# Nanobody variants against a putative transcriptional regulator

The target was a putative transcriptional regulator from Pseudomonadota.

Target sequence: MTTLADVADLLRSVRREAGLSQEALAQRAGVSRTTVARMETLAKGDMSVSVLLRLLETAGYDLKPVKQGYVRTVEDILAEQRRGDGP

Starting nanobody (numbered sequentially, not by an antibody scheme): QVQLVESGGGLVQPGGSLRLSCAASGRLADILLLFVLAWFRQAPGQGLEAVATIDPFGRYTYYADSVKGRFTISRDNSKNTLYLQMNSLRAEDTAVYYCAAETAFRPGVMYWGQGTLVTVSS

Predicted starting complex, target first:
Amino acid sequence: MTTLADVADLLRSVRREAGLSQEALAQRAGVSRTTVARMETLAKGDMSVSVLLRLLETAGYDLKPVKQGYVRTVEDILAEQRRGDGP
Amino acid sequence: QVQLVESGGGLVQPGGSLRLSCAASGRLADILLLFVLAWFRQAPGQGLEAVATIDPFGRYTYYADSVKGRFTISRDNSKNTLYLQMNSLRAEDTAVYYCAAETAFRPGVMYWGQGTLVTVSS
Repeated sequence: MTTLADVADLLRSVRREAGLSQEALAQRAGVSRTTVARMETLAKGDMSVSVLLRLLETAGYDLKPVKQGYVRTVEDILAEQRRGDGP
Repeated sequence: QVQLVESGGGLVQPGGSLRLSCAASGRLADILLLFVLAWFRQAPGQGLEAVATIDPFGRYTYYADSVKGRFTISRDNSKNTLYLQMNSLRAEDTAVYYCAAETAFRPGVMYWGQGTLVTVSS
């Protein structure tokens, strides 16, 4: 089960993938840089879903539920490798 | 430049254990949490075999039947590092082991390490 700490770590990675500083993400999302920093560290022990969604959308990401226990199988990865490059 | 680097390979006797590590660097390290991570191996003269996968948060894993119960994949996201604990090693585990990273936001693109050789021999 995904935890709030996991979501905080995920938010930081999403921001970095988008090439945004905390300040840049905050400006574009209409929140303070301190809000972004606190969410990325889970400093308050909880987080606002509305703020999380704004930050994710601003970074170009969406939020979707997945069924528990899902992991990519070896067969899934091998099928994708046949379409692309390996070592 | 290679952004995934394997280490920990070497010569080990049958029945022995070895722990492989794979460290991410550069931009890949900054976003590694967005990736499914995997170990692959290639024995001499054989095709590439996927050994194990682990989801971004390290909670769900998948193993090839040939290694179930003997190998354990794990990841430490604070260190941007993937691990493979290999126990009860057999001669057929001899191979070059590769780490790999893949995400849905770049479909069909995998990042690969350079490989580390594991030799199981008496």

All structures and binding outcomes here were computed, and none was backed by experiment.

## 1. L34F

The substitution L34F was predicted to be strongly destabilizing for binding. In the starting design, which served as the first template, Leu34 of CDR1 rested against Ser13 and Glu17 on a target helix. With phenylalanine there, the nanobody could not be placed reliably on the target, so no new contacts could be read. The larger, rigid ring may have been too bulky for the space beside the helix. The template kept Leu34.

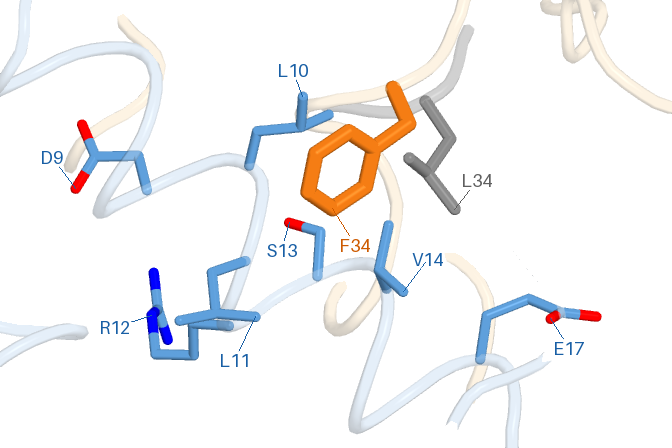
L34F laid onto the template's pose near target Leu10, Ser13, Val14 and Glu17, with the old side chain gray, the new one orange and target residues blue. Only one of the repeated predictions is pictured each time, with dashes for its possible hydrogen bonds; the text goes by what most predictions agree on, which may be fewer bonds.

## 2. R59H

Mutant R59H was on a par with the template in predicted affinity. Arg59 in CDR2 lay against target Met1, hydrogen-bonded to its backbone and formed a salt bridge with target Asp6. Histidine preserved the Met1 interactions but not the salt bridge. Elsewhere, binder Phe40 and Thr53 gained contact with target Leu78 and Val74, respectively, while binder Trp112 lost its contact with target Gln81 and its hydrogen bond to the Asp85 backbone. The salt bridge seemed either dispensable or offset by these shifts. The substitution was not carried forward.

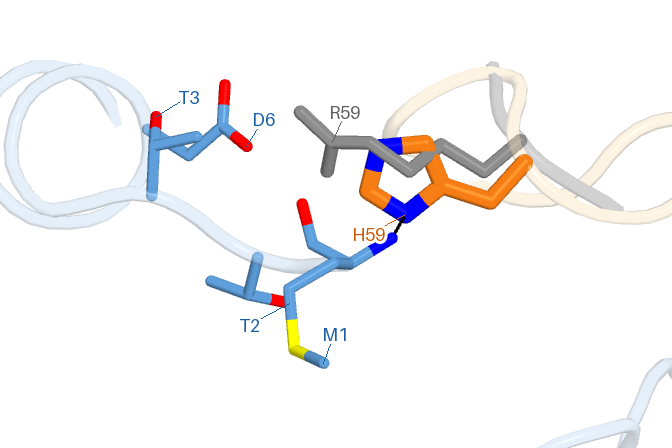
R59H beside target Met1, Thr2, Thr3 and Asp6.

## 3. F105Y

For F105Y, predicted binding to the target was higher. Phe105 in CDR3 had leaned on target Glu17, whereas tyrosine sat against target Leu10 and Tyr61. The neighboring binder residue, Arg106, now reached Glu17 and formed a salt bridge, although binder Arg59 lost its packing against target Met1.

The rearrangement plausibly matched the chemistry better, giving the ring hydrophobic and aromatic partners and the carboxylate a positive charge. This mutant became the template.

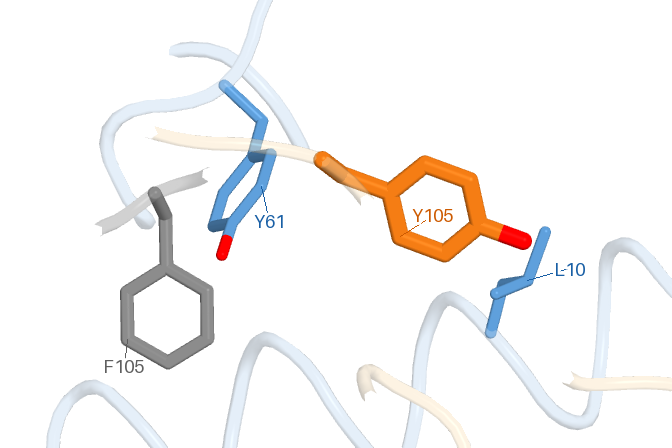
F105Y with target Leu10 and Tyr61, the earlier binder laid onto the new pose.

## 4. R106M

The change R106M was computed to be destabilizing for binding. Arg106 in CDR3 had lain alongside target Glu17 and paired with its charge, but methionine only grazed it. Binder Asp55 gained contact with target Val71, while binder Thr53 and Tyr98 lost theirs with target Ile77 and Pro87. Since methionine is also long and flexible, the result suggested that arginine's charged tip was what mattered. Arg106 was retained.

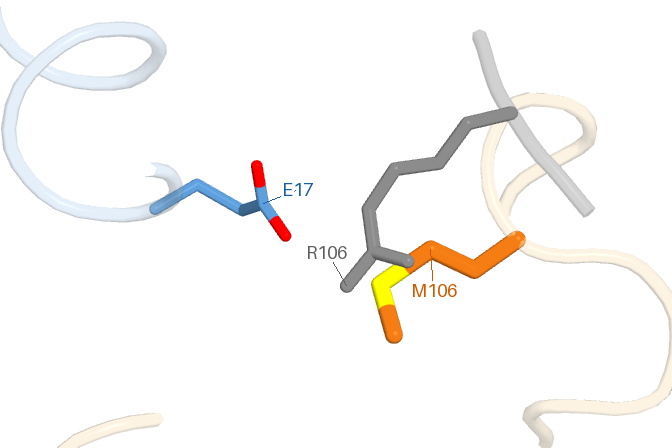
R106M with target Glu17, the earlier binder laid onto the new pose.

## 5. I31Y, Y62L and E102I

The mutant combining I31Y, Y62L and E102I showed a gain in predicted affinity. In CDR1, Ile31 had touched target Arg16 and Glu17, and tyrosine lay against Ser13 and Glu17. In CDR2, Tyr62 had contacted target Val74, and leucine met Val71 and Thr73 instead. In CDR3, Glu102 had formed a salt bridge with target Arg72 while sitting close to the like charge of Glu80; isoleucine exchanged that arrangement for a hydrophobic contact with target Ile77. Binder Arg27 also gained a hydrogen bond to the backbone of target Arg16 and stopped packing against Glu17.

Relief of charge repulsion and a broader ring against the helix could each have helped, but this mutant did not separate their effects. All three substitutions entered the template.

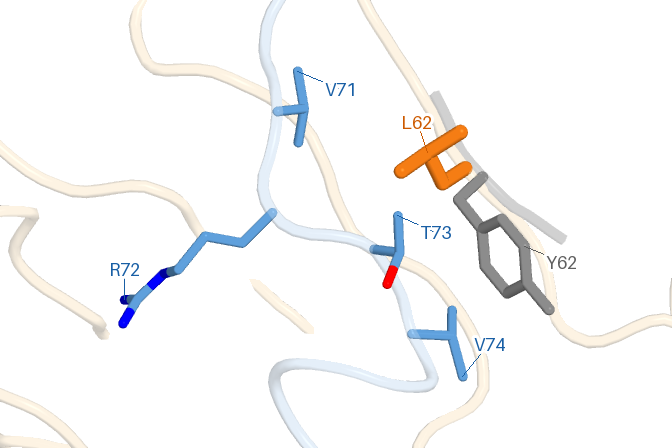
Y62L beside target Val71, Arg72, Thr73 and Val74.

## 6. Y60S, L62Y and Y105F

With Y60S, L62Y and Y105F together, modelled binding was lower. Tyr60 in CDR2 had bridged separate target loops, hydrogen-bonding to the Met1 backbone and touching Gly69 and Val71. The much shorter serine made no lasting contact. The restored Tyr62 met target Thr73 and Val74 in place of Val71 and Thr73. Binder Tyr105 had only brushed target Glu17 and Tyr61 in this template, and phenylalanine brushed Tyr61 alone. Binder Leu33 also lost contact with target Ser13.

Losing the reach of Tyr60 was a plausible cause, though it was not tested alone. None of the substitutions was kept.

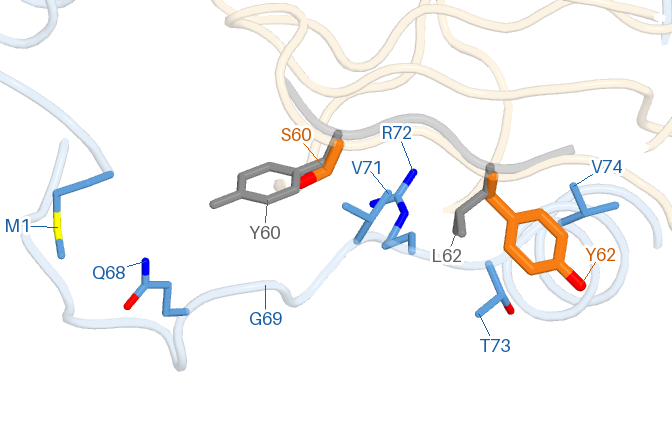
L62Y and Y60S near target Met1, Gly69, Val71, Thr73 and Val74.

## 7. T103H

The substitution T103H was predicted to be stabilizing for binding. Thr103 in CDR3 had used its backbone to hydrogen-bond with target Arg72. Histidine instead made hydrogen bonds to target Glu17 and Tyr61 and rested against that tyrosine, while binder Tyr60 lost contact with target Val71. The imidazole ring probably reached a part of the target surface that threonine was too short to cover. This mutant became the template.

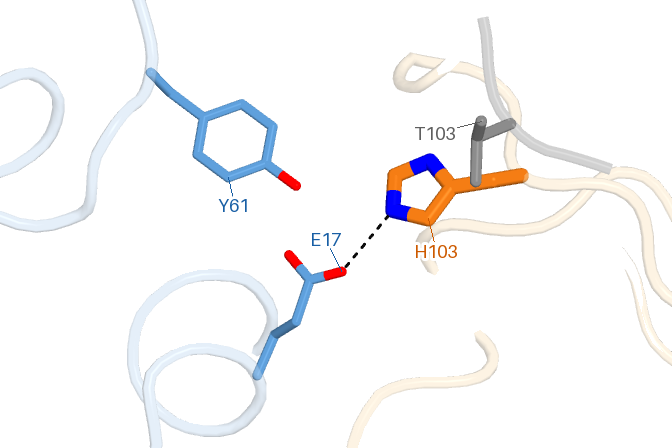
T103H with target Glu17 and Tyr61.

## 8. Y31T

Mutant Y31T showed a loss of predicted affinity. Tyr31 in CDR1 had covered target Ser13 and Glu17, whereas threonine touched Arg16 and Glu17, as isoleucine once had. Binder Arg27 lost its hydrogen bond to the backbone of target Arg16, and binder Tyr60 regained target Val71. A small, branched side chain apparently fitted this helix face less well than the broad ring, which may also have helped position Arg27. The template kept Tyr31.

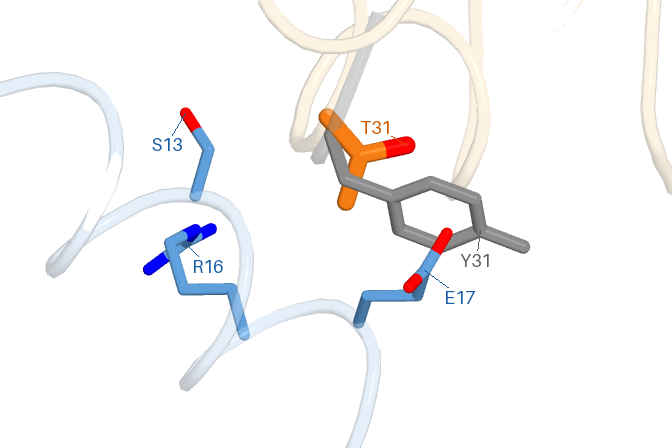
Y31T beside target Ser13, Arg16 and Glu17.

## 9. L34A

For L34A, computed binding to the target was far lower. Leu34 in CDR1 had nestled among target Ser13, Val14 and Glu17, and alanine only skimmed Leu10, Ser13 and Glu17. New interactions elsewhere did not compensate: the backbone of binder Tyr31 hydrogen-bonded to target Ser13, and binder His103 pressed against target Glu17 and bonded through its backbone to Arg72.

Alanine probably left a gap against the helix. Taken with L34F, this pointed to a site with a narrow size tolerance that leucine satisfied. Leu34 stayed.

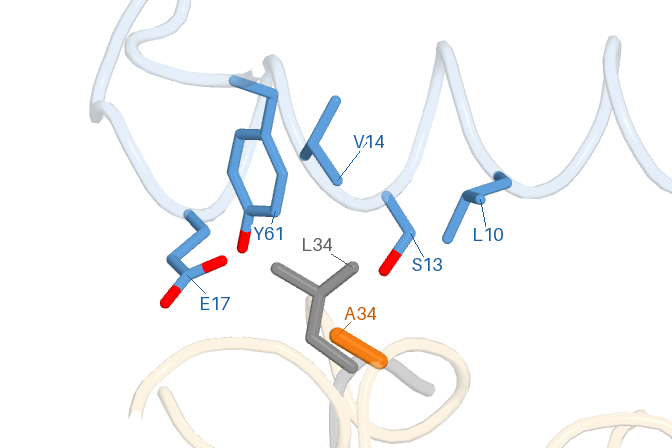
L34A among target Leu10, Ser13, Val14, Glu17 and Tyr61.

## 10. A104M

The change A104M was modelled as neutral for binding. Ala104 in CDR3 had made only glancing contact with target Arg72, and methionine found no consistent partner. Binder Tyr105 lost its contact with target Leu10 at no evident cost. The added hydrophobic length presumably offered little because it was not buried against the target. The template was unchanged.

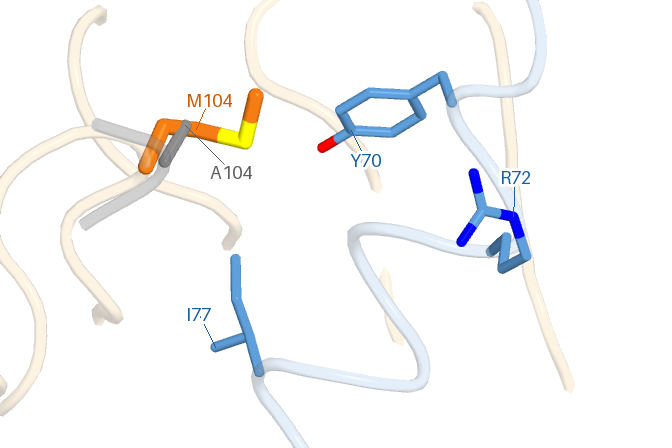
A104M near target Tyr70, Arg72 and Ile77.

## 11. V36I, L62Y and I102L

The mutant carrying V36I, L62Y and I102L roughly matched the template in predicted affinity. Val36 in CDR1 had lightly touched target Arg72 and Ile77, as had Ile102 in CDR3, which also brushed target Glu80. Their replacements each grazed only Ile77. In CDR2, Tyr62 gave up leucine's contacts with target Val71 and Thr73 and just reached Glu75. Binder Thr53 and Tyr60 picked up target Val74 and Val71, while binder Trp112 lost target Gln81.

These positions appeared tolerant, although opposing effects could have cancelled. The substitutions were not adopted.

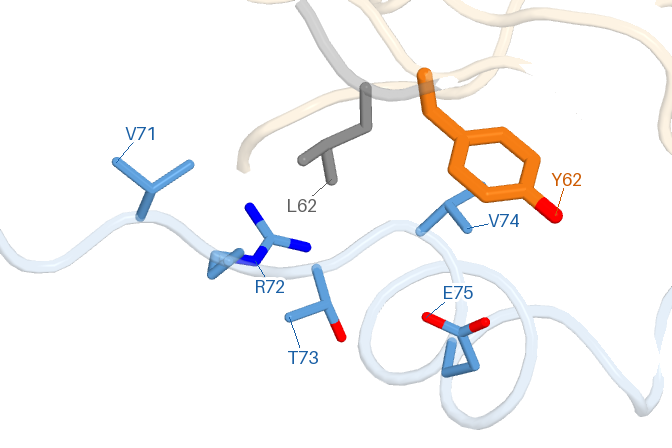
L62Y beside the target segment from Val71 to Glu75.

## 12. H103Y

For H103Y, predicted binding held steady. His103 in CDR3 had hydrogen-bonded to target Glu17 and Tyr61 and lain against the latter, whereas tyrosine made only faint contact with target Glu17 and Arg72. The contacts did not explain why this cost so little. As both rings did about equally well, histidine's advantage over threonine may have owed more to size or loop shape than to particular hydrogen bonds. His103 remained in the template.

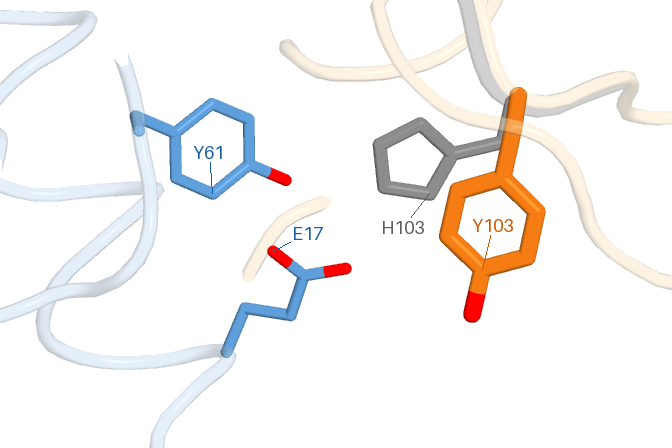
H103Y with target Glu17 and Tyr61.

## 13. Y31S, L34Y and F57K

The combination of Y31S, L34Y and F57K was predicted to be strongly destabilizing for binding. In the template, Tyr31 and Leu34 of CDR1 together covered target Ser13, Val14 and Glu17, while Phe57 of CDR2 lay against Asp6 and Leu10 on the same helix. The mutant yielded no trustworthy bound arrangement from which to read contacts.

An aromatic ring at binder position 34 echoed L34F and might have been enough to cause this, but removing the rings at 31 and 57 could also have contributed. The template stayed as it was.

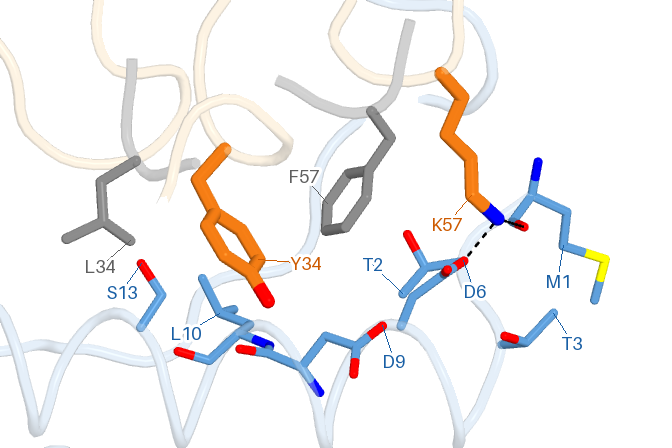
L34Y and F57K near target Met1, Asp6, Asp9, Leu10 and Ser13.

## 14. R27E, D30E and Y31L

The CDR1 mutant with R27E, D30E and Y31L lost predicted affinity. Arg27 had donated hydrogen bonds to the backbone of target Arg16 and Glu17; glutamate, whose charged side chain cannot donate them, made no stable contact. Asp30 had lain against target Arg16 in a salt bridge, and Glu30 scarcely reached it. Leu31 touched target Arg16 and Glu17 in place of Ser13 and Glu17. Farther away, binder Trp112 lost its hydrogen bond to the backbone of target Asp85.

The charge reversal and the loss of the tyrosine ring were both plausible causes. None of the three was carried forward.

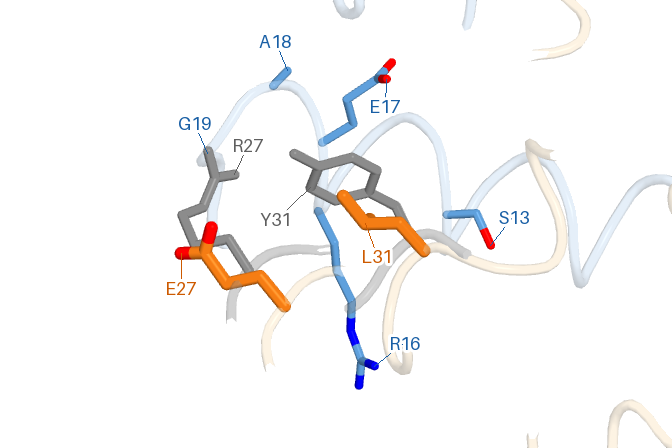
Y31L and R27E beside target Ser13, Arg16, Glu17, Ala18 and Gly19.

## 15. D30E

For D30E alone, expected binding to the target was about the same. The longer CDR1 side chain stayed against target Arg16 but no longer formed the salt bridge, and binder Tyr60 regained target Val71. That charge pair therefore seemed to contribute little, and the previous mutant's loss more likely arose from R27E, Y31L or the combination. The template kept Asp30.

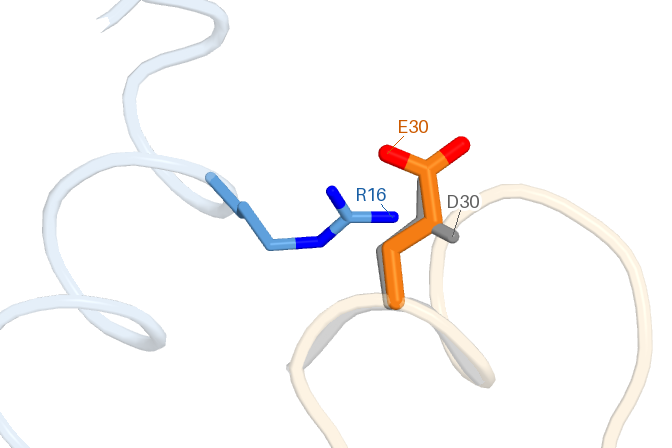
D30E with target Arg16.

## 16. L62W

The substitution L62W was computed to be neutral for binding. Leu62 in CDR2 had contacted target Val71 and Thr73, whereas tryptophan settled against Val74. Binder Ala50 lost its own contact with Val74, and binder Tyr60 took up target Val71. The large ring seemed to redistribute packing without improving it, and it was not adopted.

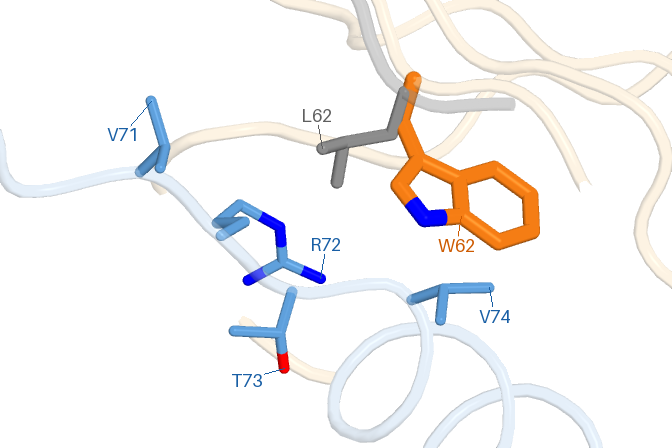
L62W beside target Val71, Arg72, Thr73 and Val74.

## The best design and what the predictions favored

The best design was mutant 7, which carried I31Y, Y62L, E102I, T103H and F105Y. Its predicted binding was far better than that of the starting nanobody, and its interface was modelled with confidence.

Final sequence: QVQLVESGGGLVQPGGSLRLSCAASGRLADYLLLFVLAWFRQAPGQGLEAVATIDPFGRYTLYADSVKGRFTISRDNSKNTLYLQMNSLRAEDTAVYYCAAIHAYRPGVMYWGQGTLVTVSS

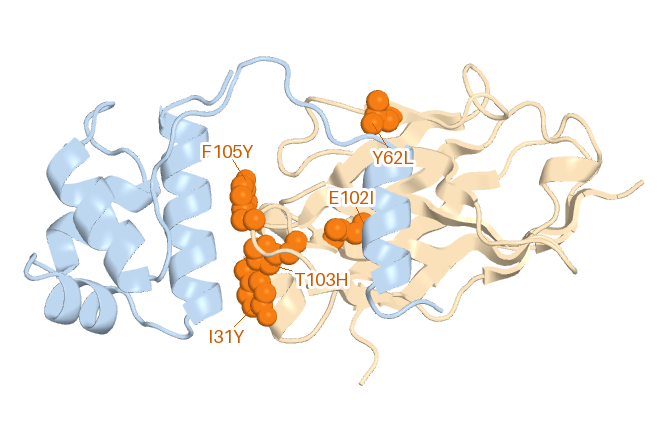
The whole final complex, with the target pale blue, the binder pale orange and the side chains that differ from the start as orange spheres.

The predictions favored a close fit around target Ser13, Val14 and Glu17. At binder position 34, the most sensitive one tested, they called for a medium-sized aliphatic side chain, leucine. Around it they preferred tyrosine at 31, tyrosine over phenylalanine at 105, a histidine or tyrosine ring at 103, and arginine at 106 to pair with target Glu17. Binder Arg27, Leu33 and Phe57 also lined this helix, though none was tested alone.

A second, largely hydrophobic patch set binder Phe40, Ala50 and Thr53 against the target surface formed by Val74, Ile77 and Leu78, while binder Leu48, Tyr98 and Trp112 gathered around target Pro87. These positions were never varied. The predictions tolerated the alternatives tried at binder positions 30, 59, 62 and 104, and accepted isoleucine or leucine at 102 within combined mutants.

Above all, they disfavored shrinking binder position 34 to alanine or making it aromatic. They also argued against threonine at 31 and removal of the charge at 106 and, less certainly because other substitutions came along, against an acid at 27 or serine at 60.